User: The target is a DUF1640 domain-containing protein from Desulfarculaceae.

Target sequence: MTGEEEIKVALENLRGQLSRLDTVLKMSTSEQRRVNADLLAAIERQAGQVEAVDNRLDRLESRLAAYTGGLFTLWLLFQVVQALLR

Starting minibinder: SDPFEKAKAFKNSVMEAFREALRRVREARERGDEDAEQIAKEAAIKVYIKGVEGWLDMVEDIL

The predicted pose of the binder on its target:
Amino acid sequence: MTGEEEIKVALENLRGQLSRLDTVLKMSTSEQRRVNADLLAAIERQAGQVEAVDNRLDRLESRLAAYTGGLFTLWLLFQVVQALLR
Amino acid sequence: SDPFEKAKAFKNSVMEAFREALRRVREARERGDEDAEQIAKEAAIKVYIKGVEGWLDMVEDIL
Repeated sequence: MTGEEEIKVALENLRGQLSRLDTVLKMSTSEQRRVNADLLAAIERQAGQVEAVDNRLDRLESRLAAYTGGLFTLWLLFQVVQALLR
Repeated sequence: SDPFEKAKAFKNSVMEAFREALRRVREARERGDEDAEQIAKEAAIKVYIKGVEGWLDMVEDIL
């Protein structure tokens, strides 16, 4: 499983969690104080997961930059070799 | 512009807005205004949900 695939799975999980939180917020209950407190506690846990995914995105960005830099370097090397063979 | 940098900046602004909303919850709590405290909690929850939803949309478009 690639790092990109792992991030996509994490995003789907976060979206599912967020949808559940939104549903609970929109429901009216006689214990609104307890519901609000539970939502904020769940939000705190999800915020940690959001930061973890954000850190993984930083690593993915670095790997993509290295990959594209490597491809550009190979292209330049090919141009130099062609020039030398003339 | 770099879409990764845009998504990160947006996430940071969402978290900053959420923290500001939580500050208003604490202010209402400290003055003992329970009705204002619950209204502020609901506002903070809405700010978080809408903001993180937007961030998820941005990152999904990158990937």

Model: All the structures and binding outcomes here are computed predictions, not measurements.

User: Taking the starting binder as the working design, do K11R, E42Y and E60K together weaken or strengthen binding?

Model: They weaken it greatly in the prediction. The binder's K11 forms salt bridges with the target's E51 and D54, its E60 pairs with target R15, and its E42 only grazes Q32 and N36. The variant cannot be placed reliably. Lysine at 60 might repel R15, but the replacements aren't tested separately. The working design stays.

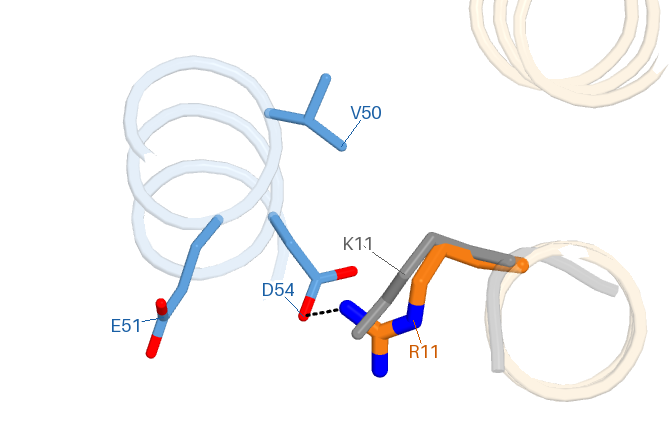
K11R near target V50, E51 and D54, with the old side chain gray, the new one orange and target residues blue. In every panel, a dashed line is a polar contact in that particular model; the text follows the consensus of the predictions, so the two can differ.

User: Is K11R with E53L harmful or helpful?

Model: Harmful, the model suggests. Binder E53, in the second helix, only brushes the target's R15 and L18, and the variant has no dependable pose. Arginine keeps the charge at 11, but its broader tip may fit less well between E51 and D54. E53L could equally be responsible.

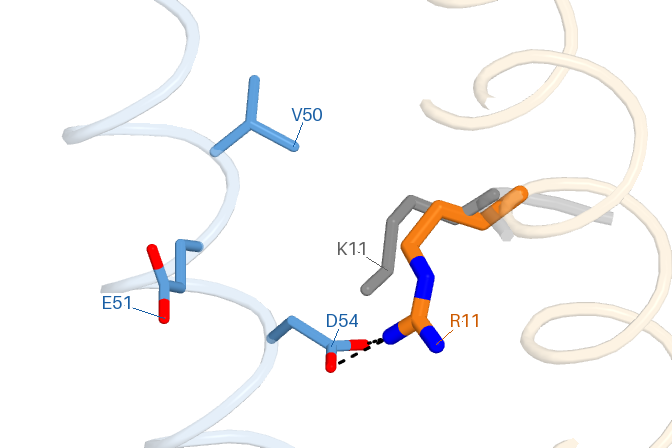
K11R beside target V50, E51 and D54.

User: What are K41V and L63N likely to do to binding?

Model: Likely diminish it sharply. Binder K41 lies against the target's N36 and L40, while L63, at the binder's tip, rests on E4, I7 and K8. The new arrangement is uncertain. Both replacements shorten or polarize a side chain that covers the target, so lost nonpolar contact is plausible.

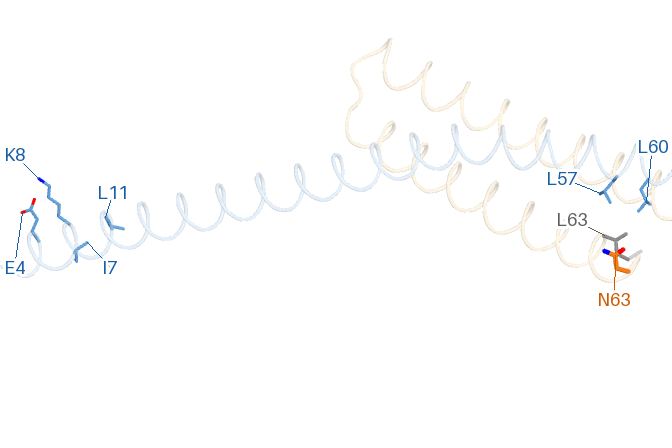
L63N with target E4, I7, K8, L11, L57 and L60.

User: Is binding preserved, improved or reduced following K11R and L63F?

Model: Predicted binding is reduced, again without a trustworthy pose. Phenylalanine keeps position 63 hydrophobic, though its ring may be awkward beside the target's I7. Every variant with K11R so far has lost ground, but always alongside other replacements, so the cause remains open.

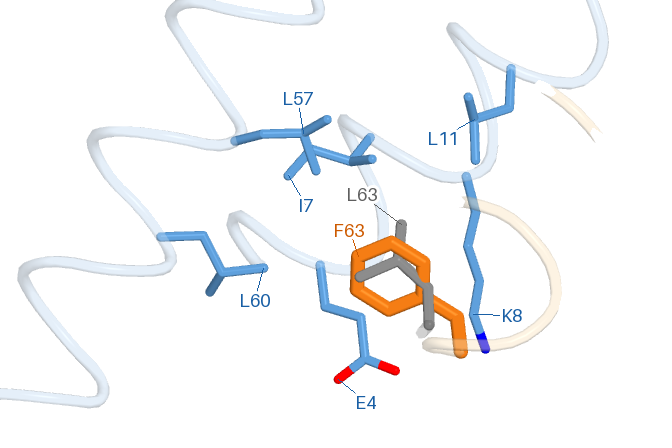
L63F among target E4, I7, K8, L11, L57 and L60.

User: Imagine the working design with only D2R, E34Q and D57Q changed. How would its affinity compare?

Model: Computed affinity is roughly unchanged. The glutamines give up salt bridges to the target's R33 and R15, leaving only faint contact. Meanwhile, binder D2 and E5 no longer crowd the like-charged target E61, which gains contact with binder P3 and a hydrogen bond to F4's backbone. Gains and losses may cancel. Nothing is carried forward.

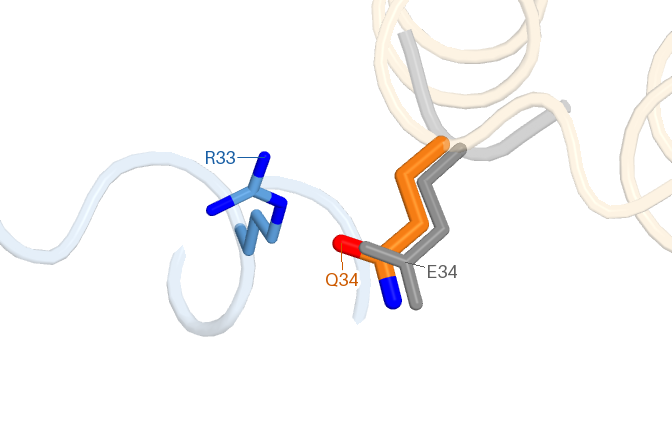
E34Q next to target R33.

User: Do Q38R, Y48M and V52M weaken or strengthen binding?

Model: They are predicted to weaken it severely, leaving no credible pose. Binder Y48 nestles against the target's L18, I43 and Q46, hydrogen bonding to Q46 and the backbone of A47. Methionine cannot reproduce that ring and hydroxyl. The other replacements may also disturb V52's contact with target L18 and Q38's hydrogen bond to target N36.

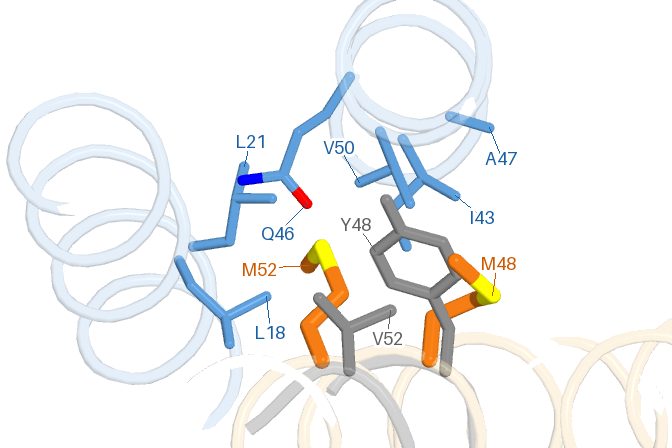
Y48M and V52M, overlaid on the earlier pose, with target L18, L21, I43, Q46, A47 and V50.

User: Is the combination K11L, I45R and E53V harmful or helpful?

Model: Very harmful, by the prediction, and the binder's placement becomes unclear. Its I45 sits in a largely hydrophobic patch of target L25, N36, L39, L40 and I43, where a charge would probably be costly. Leucine at 11 also cannot form lysine's salt bridges. E53V changes a residue with little contact.

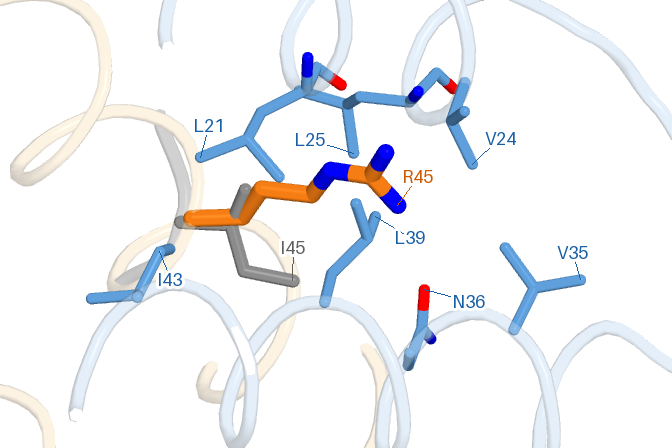
I45R, overlaid on the earlier pose, with target L21, V24, L25, V35, N36, L39 and I43.

User: What are E34D and E42R likely to do to binding?

Model: Likely enhance it. Binder D34 retains the salt bridge to target R33. Where E42 hardly reached the target, R42 lies along L25 and Q32 and hydrogen bonds to S28 and the backbone of L25. Arginine's length and hydrogen bond donors seem suited to this turn between the target's helices, though its share isn't isolated. This becomes the working design.

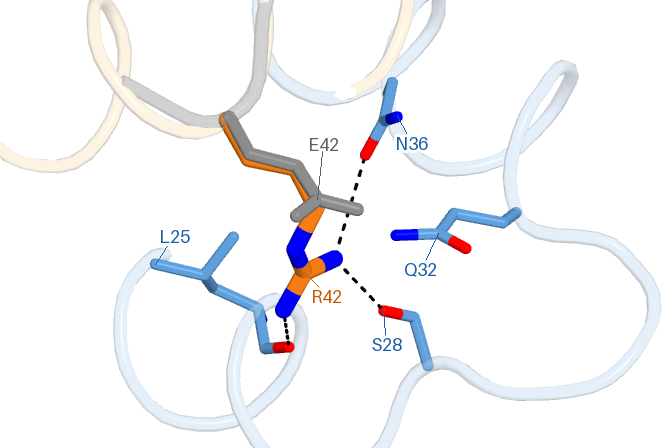
E42R with target L25, S28, Q32 and N36.

User: Is binding preserved, improved or reduced following F4N, Y48N and V59W?

Model: Greatly reduced in the model, with no reliable complex. Binder F4 covers the target's L57, L60, E61 and L64, and Y48 fills the space by L18, I43 and Q46. Small, polar asparagines would probably leave both patches poorly covered. Tryptophan may also be too bulky where V59 meets target L11 and L57.

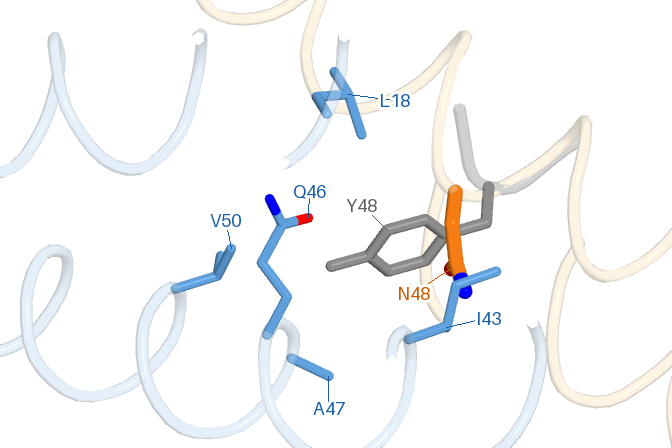
Y48N, overlaid on the earlier pose, with target L18, I43, Q46, A47 and V50.

User: Suppose the only differences from the working design are R42Q and K46A. How would affinity compare?

Model: Predicted affinity is lower. Binder Q42 still touches the target's L25, but loses arginine's hydrogen bonds and its contact with Q32. A46 scarcely reaches L25, which K46 leaned against. Both shorter side chains appear to loosen the hold on this end of the target.

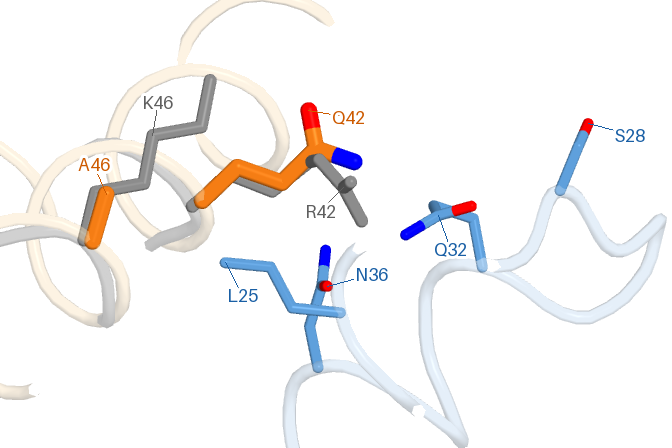
R42Q and K46A near target L25, S28, Q32 and N36.

User: Do S1K, F4K and R42T weaken or strengthen binding?

Model: They weaken modelled binding considerably. Binder K4 keeps contact with the target's E61 but loses the leucines that F4 covered. T42 hydrogen bonds to target N36 instead of reaching L25 and S28. Position 1 goes from glancing contact to nothing steady. The losses at 4 and 42 seem the likelier causes.

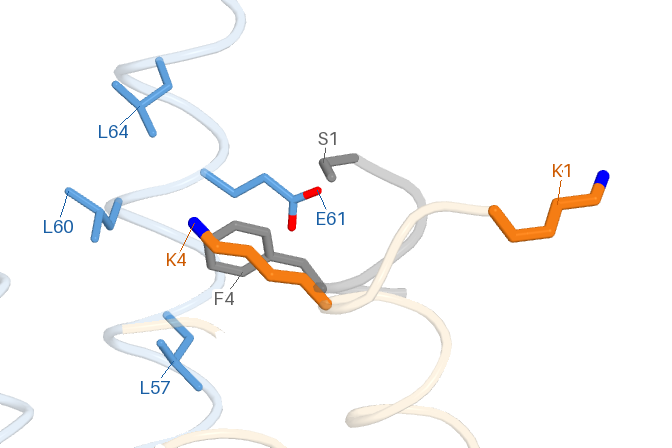
F4K and S1K with target L57, L60, E61 and L64.

User: Are Q38N, I39A and K41I harmful or helpful?

Model: Very helpful, according to the prediction, and this becomes the working design. Binder N38 keeps the contact with target R33 and the hydrogen bond to N36. I41 meets N36 and L40 as lysine did, but may suit the leucine better. Position 39 has no steady target contact either way.

Nearby, binder L22 now reaches target L40, and R42 adds hydrogen bonds to the backbone of S28 and T29, while a few contacts from R42, I45 and I49 disappear. A better-seated helix is possible, but the contacts don't fully explain so large a gain or single out one replacement.

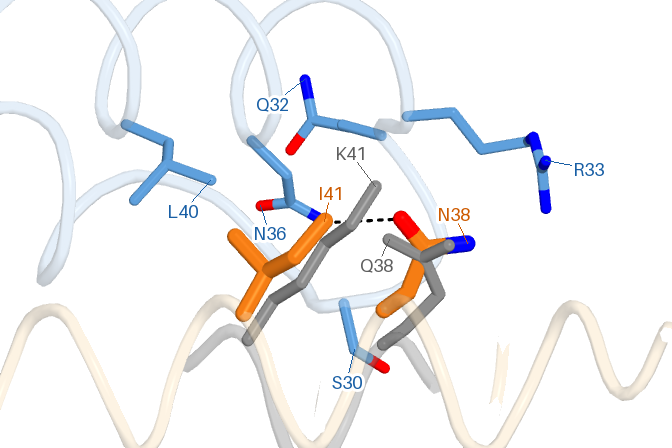
Q38N and K41I with target S30, Q32, R33, N36 and L40.

User: What are D34E, N38E and R42E likely to do to binding?

Model: Likely diminish it substantially. Binder E42 only skims the target's L25 and N36, losing R42's hydrogen bonds around the loop. Glutamate cannot donate to backbone carbonyls as arginine can, which may explain much of the drop. E34 also loses the R33 salt bridge, while E38 preserves the contacts of N38.

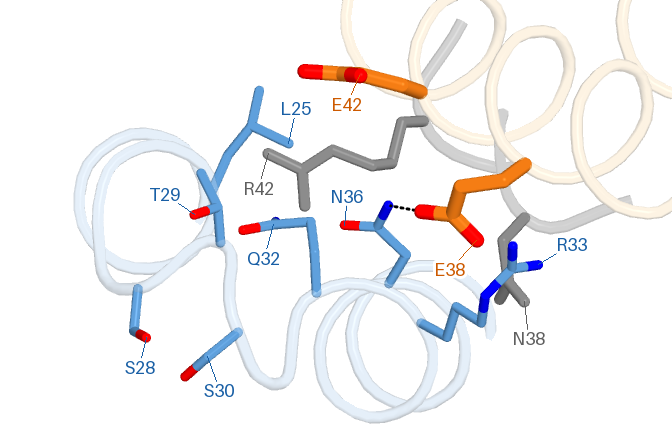
R42E and N38E with target L25, S28, T29, S30, Q32, R33 and N36.

User: Is binding preserved, improved or reduced following D34E, I41K and R42E?

Model: Much reduced, as computed. These restore the starting residues at those positions. Binder E42 trades the loop network for a hydrogen bond to target Q32, and K41 still meets N36 and L40. Binder D35 takes over the R33 salt bridge from position 34. Evidently N38 and A39 alone cannot sustain the predicted gain.

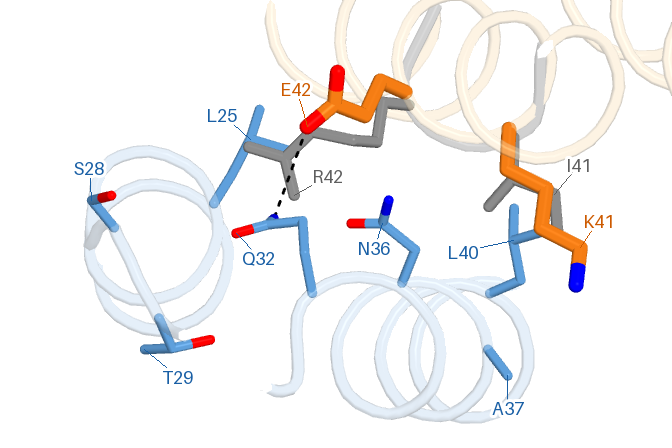
R42E and I41K with target L25, S28, T29, Q32, N36, A37 and L40.

User: Picture the working design with K8M, D34G and V59K. How would its affinity compare?

Model: Expected affinity is far lower, and the binder shifts. Its M8 loses the salt bridges to target D54 and D58, and G34 loses the one to R33. K59 leaves the target's L11 and L57 for Y67. Losing charge pairs while putting a charge on a hydrophobic patch could well unseat it.

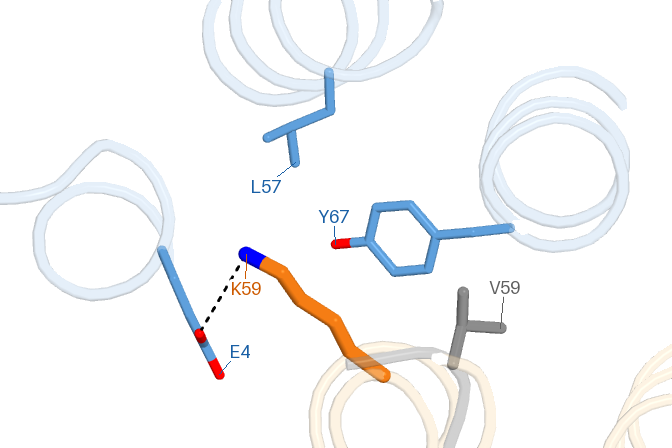
V59K, with the old binder overlaid on the new pose, beside target E4, L57 and Y67.

User: Do D2N, Y48I and W55K weaken or strengthen binding?

Model: They weaken it heavily in the model, which settles on no convincing pose. Binder W55 spans the target's L11, V50, V53 and D54, a mostly nonpolar surface that lysine would cover poorly. Isoleucine at 48 cannot make tyrosine's hydrogen bonds. Any relief from removing D2's charge near target E61 is apparently outweighed.

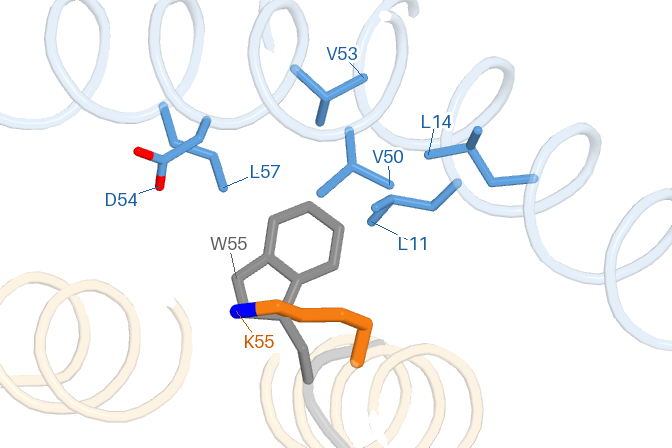
W55K, overlaid on the earlier pose, with target L11, L14, V50, V53, D54 and L57.

User: Are F4I, L56F and V59A harmful or helpful?

Model: Neither, the prediction suggests. Binder F56 keeps leucine's contacts with target L11, L14 and R15 and adds L18, which binder V52 lets go. I4 loses target L64, and A59 loses L57. The larger ring may offset the smaller residues, and all these positions stay nonpolar. The working design is unchanged.

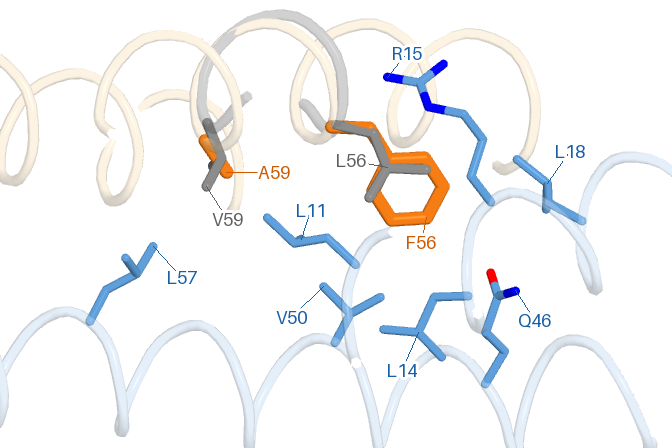
L56F and V59A with target L11, L14, R15, L18, Q46, V50 and L57.

User: What are K11N and D34W likely to do to binding?

Model: Likely diminish it greatly. The pose moves, and binder N11, without the salt bridges to target E51 and D54, is left brushing G69. W34 touches target R33 but cannot pair with its charge, and binder K8 loses D54. These charge pairs may help keep the helices in register.

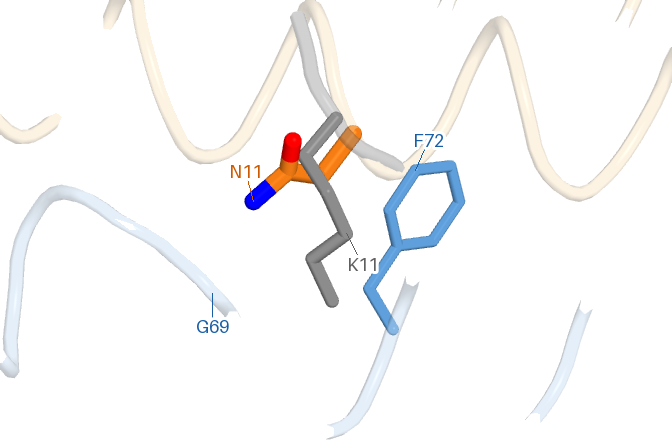
K11N, with the old binder overlaid on the new pose, near target G69 and F72.

User: Which design comes out best overall?

Model: The working design carrying E34D, Q38N, I39A, K41I and E42R. It has a confidently modelled interface and far better predicted binding than the start.

Final sequence: SDPFEKAKAFKNSVMEAFREALRRVREARERGDDDAENAAIRAAIKVYIKGVEGWLDMVEDIL

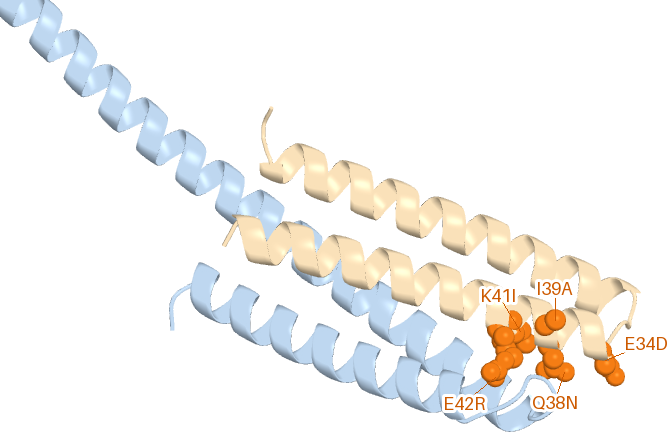
The whole final complex, with the target pale blue, the binder pale orange and side chains that differ from the start as orange spheres.

User: What does this target want from a binder?

Model: The predictions favor a hydrophobic stripe along the target's helices: binder I45 against L25, L39 and I43, W55 against L11, V50 and V53, and Y48 combining an aromatic ring with hydrogen bonds to Q46 and A47. Binder M15, F18, I49 and L63 extend that surface. Positions 4, 56 and 59 tolerate some joint resizing when they stay nonpolar.

Around the target's loop, the favored binder has arginine at 42 to donate hydrogen bonds, with D34 facing R33, N38 facing N36 and I41 against L40. Farther along, lysines at 8 and 11 match the target's E51, D54 and D58, and acidic residues at 57 and 60 match R15.

The predictions argue against putting charges into the hydrophobic stripe, giving up Y48, replacing K11, or making position 42 shorter or acidic. Since every step combines replacements, these preferences for individual positions remain inferences.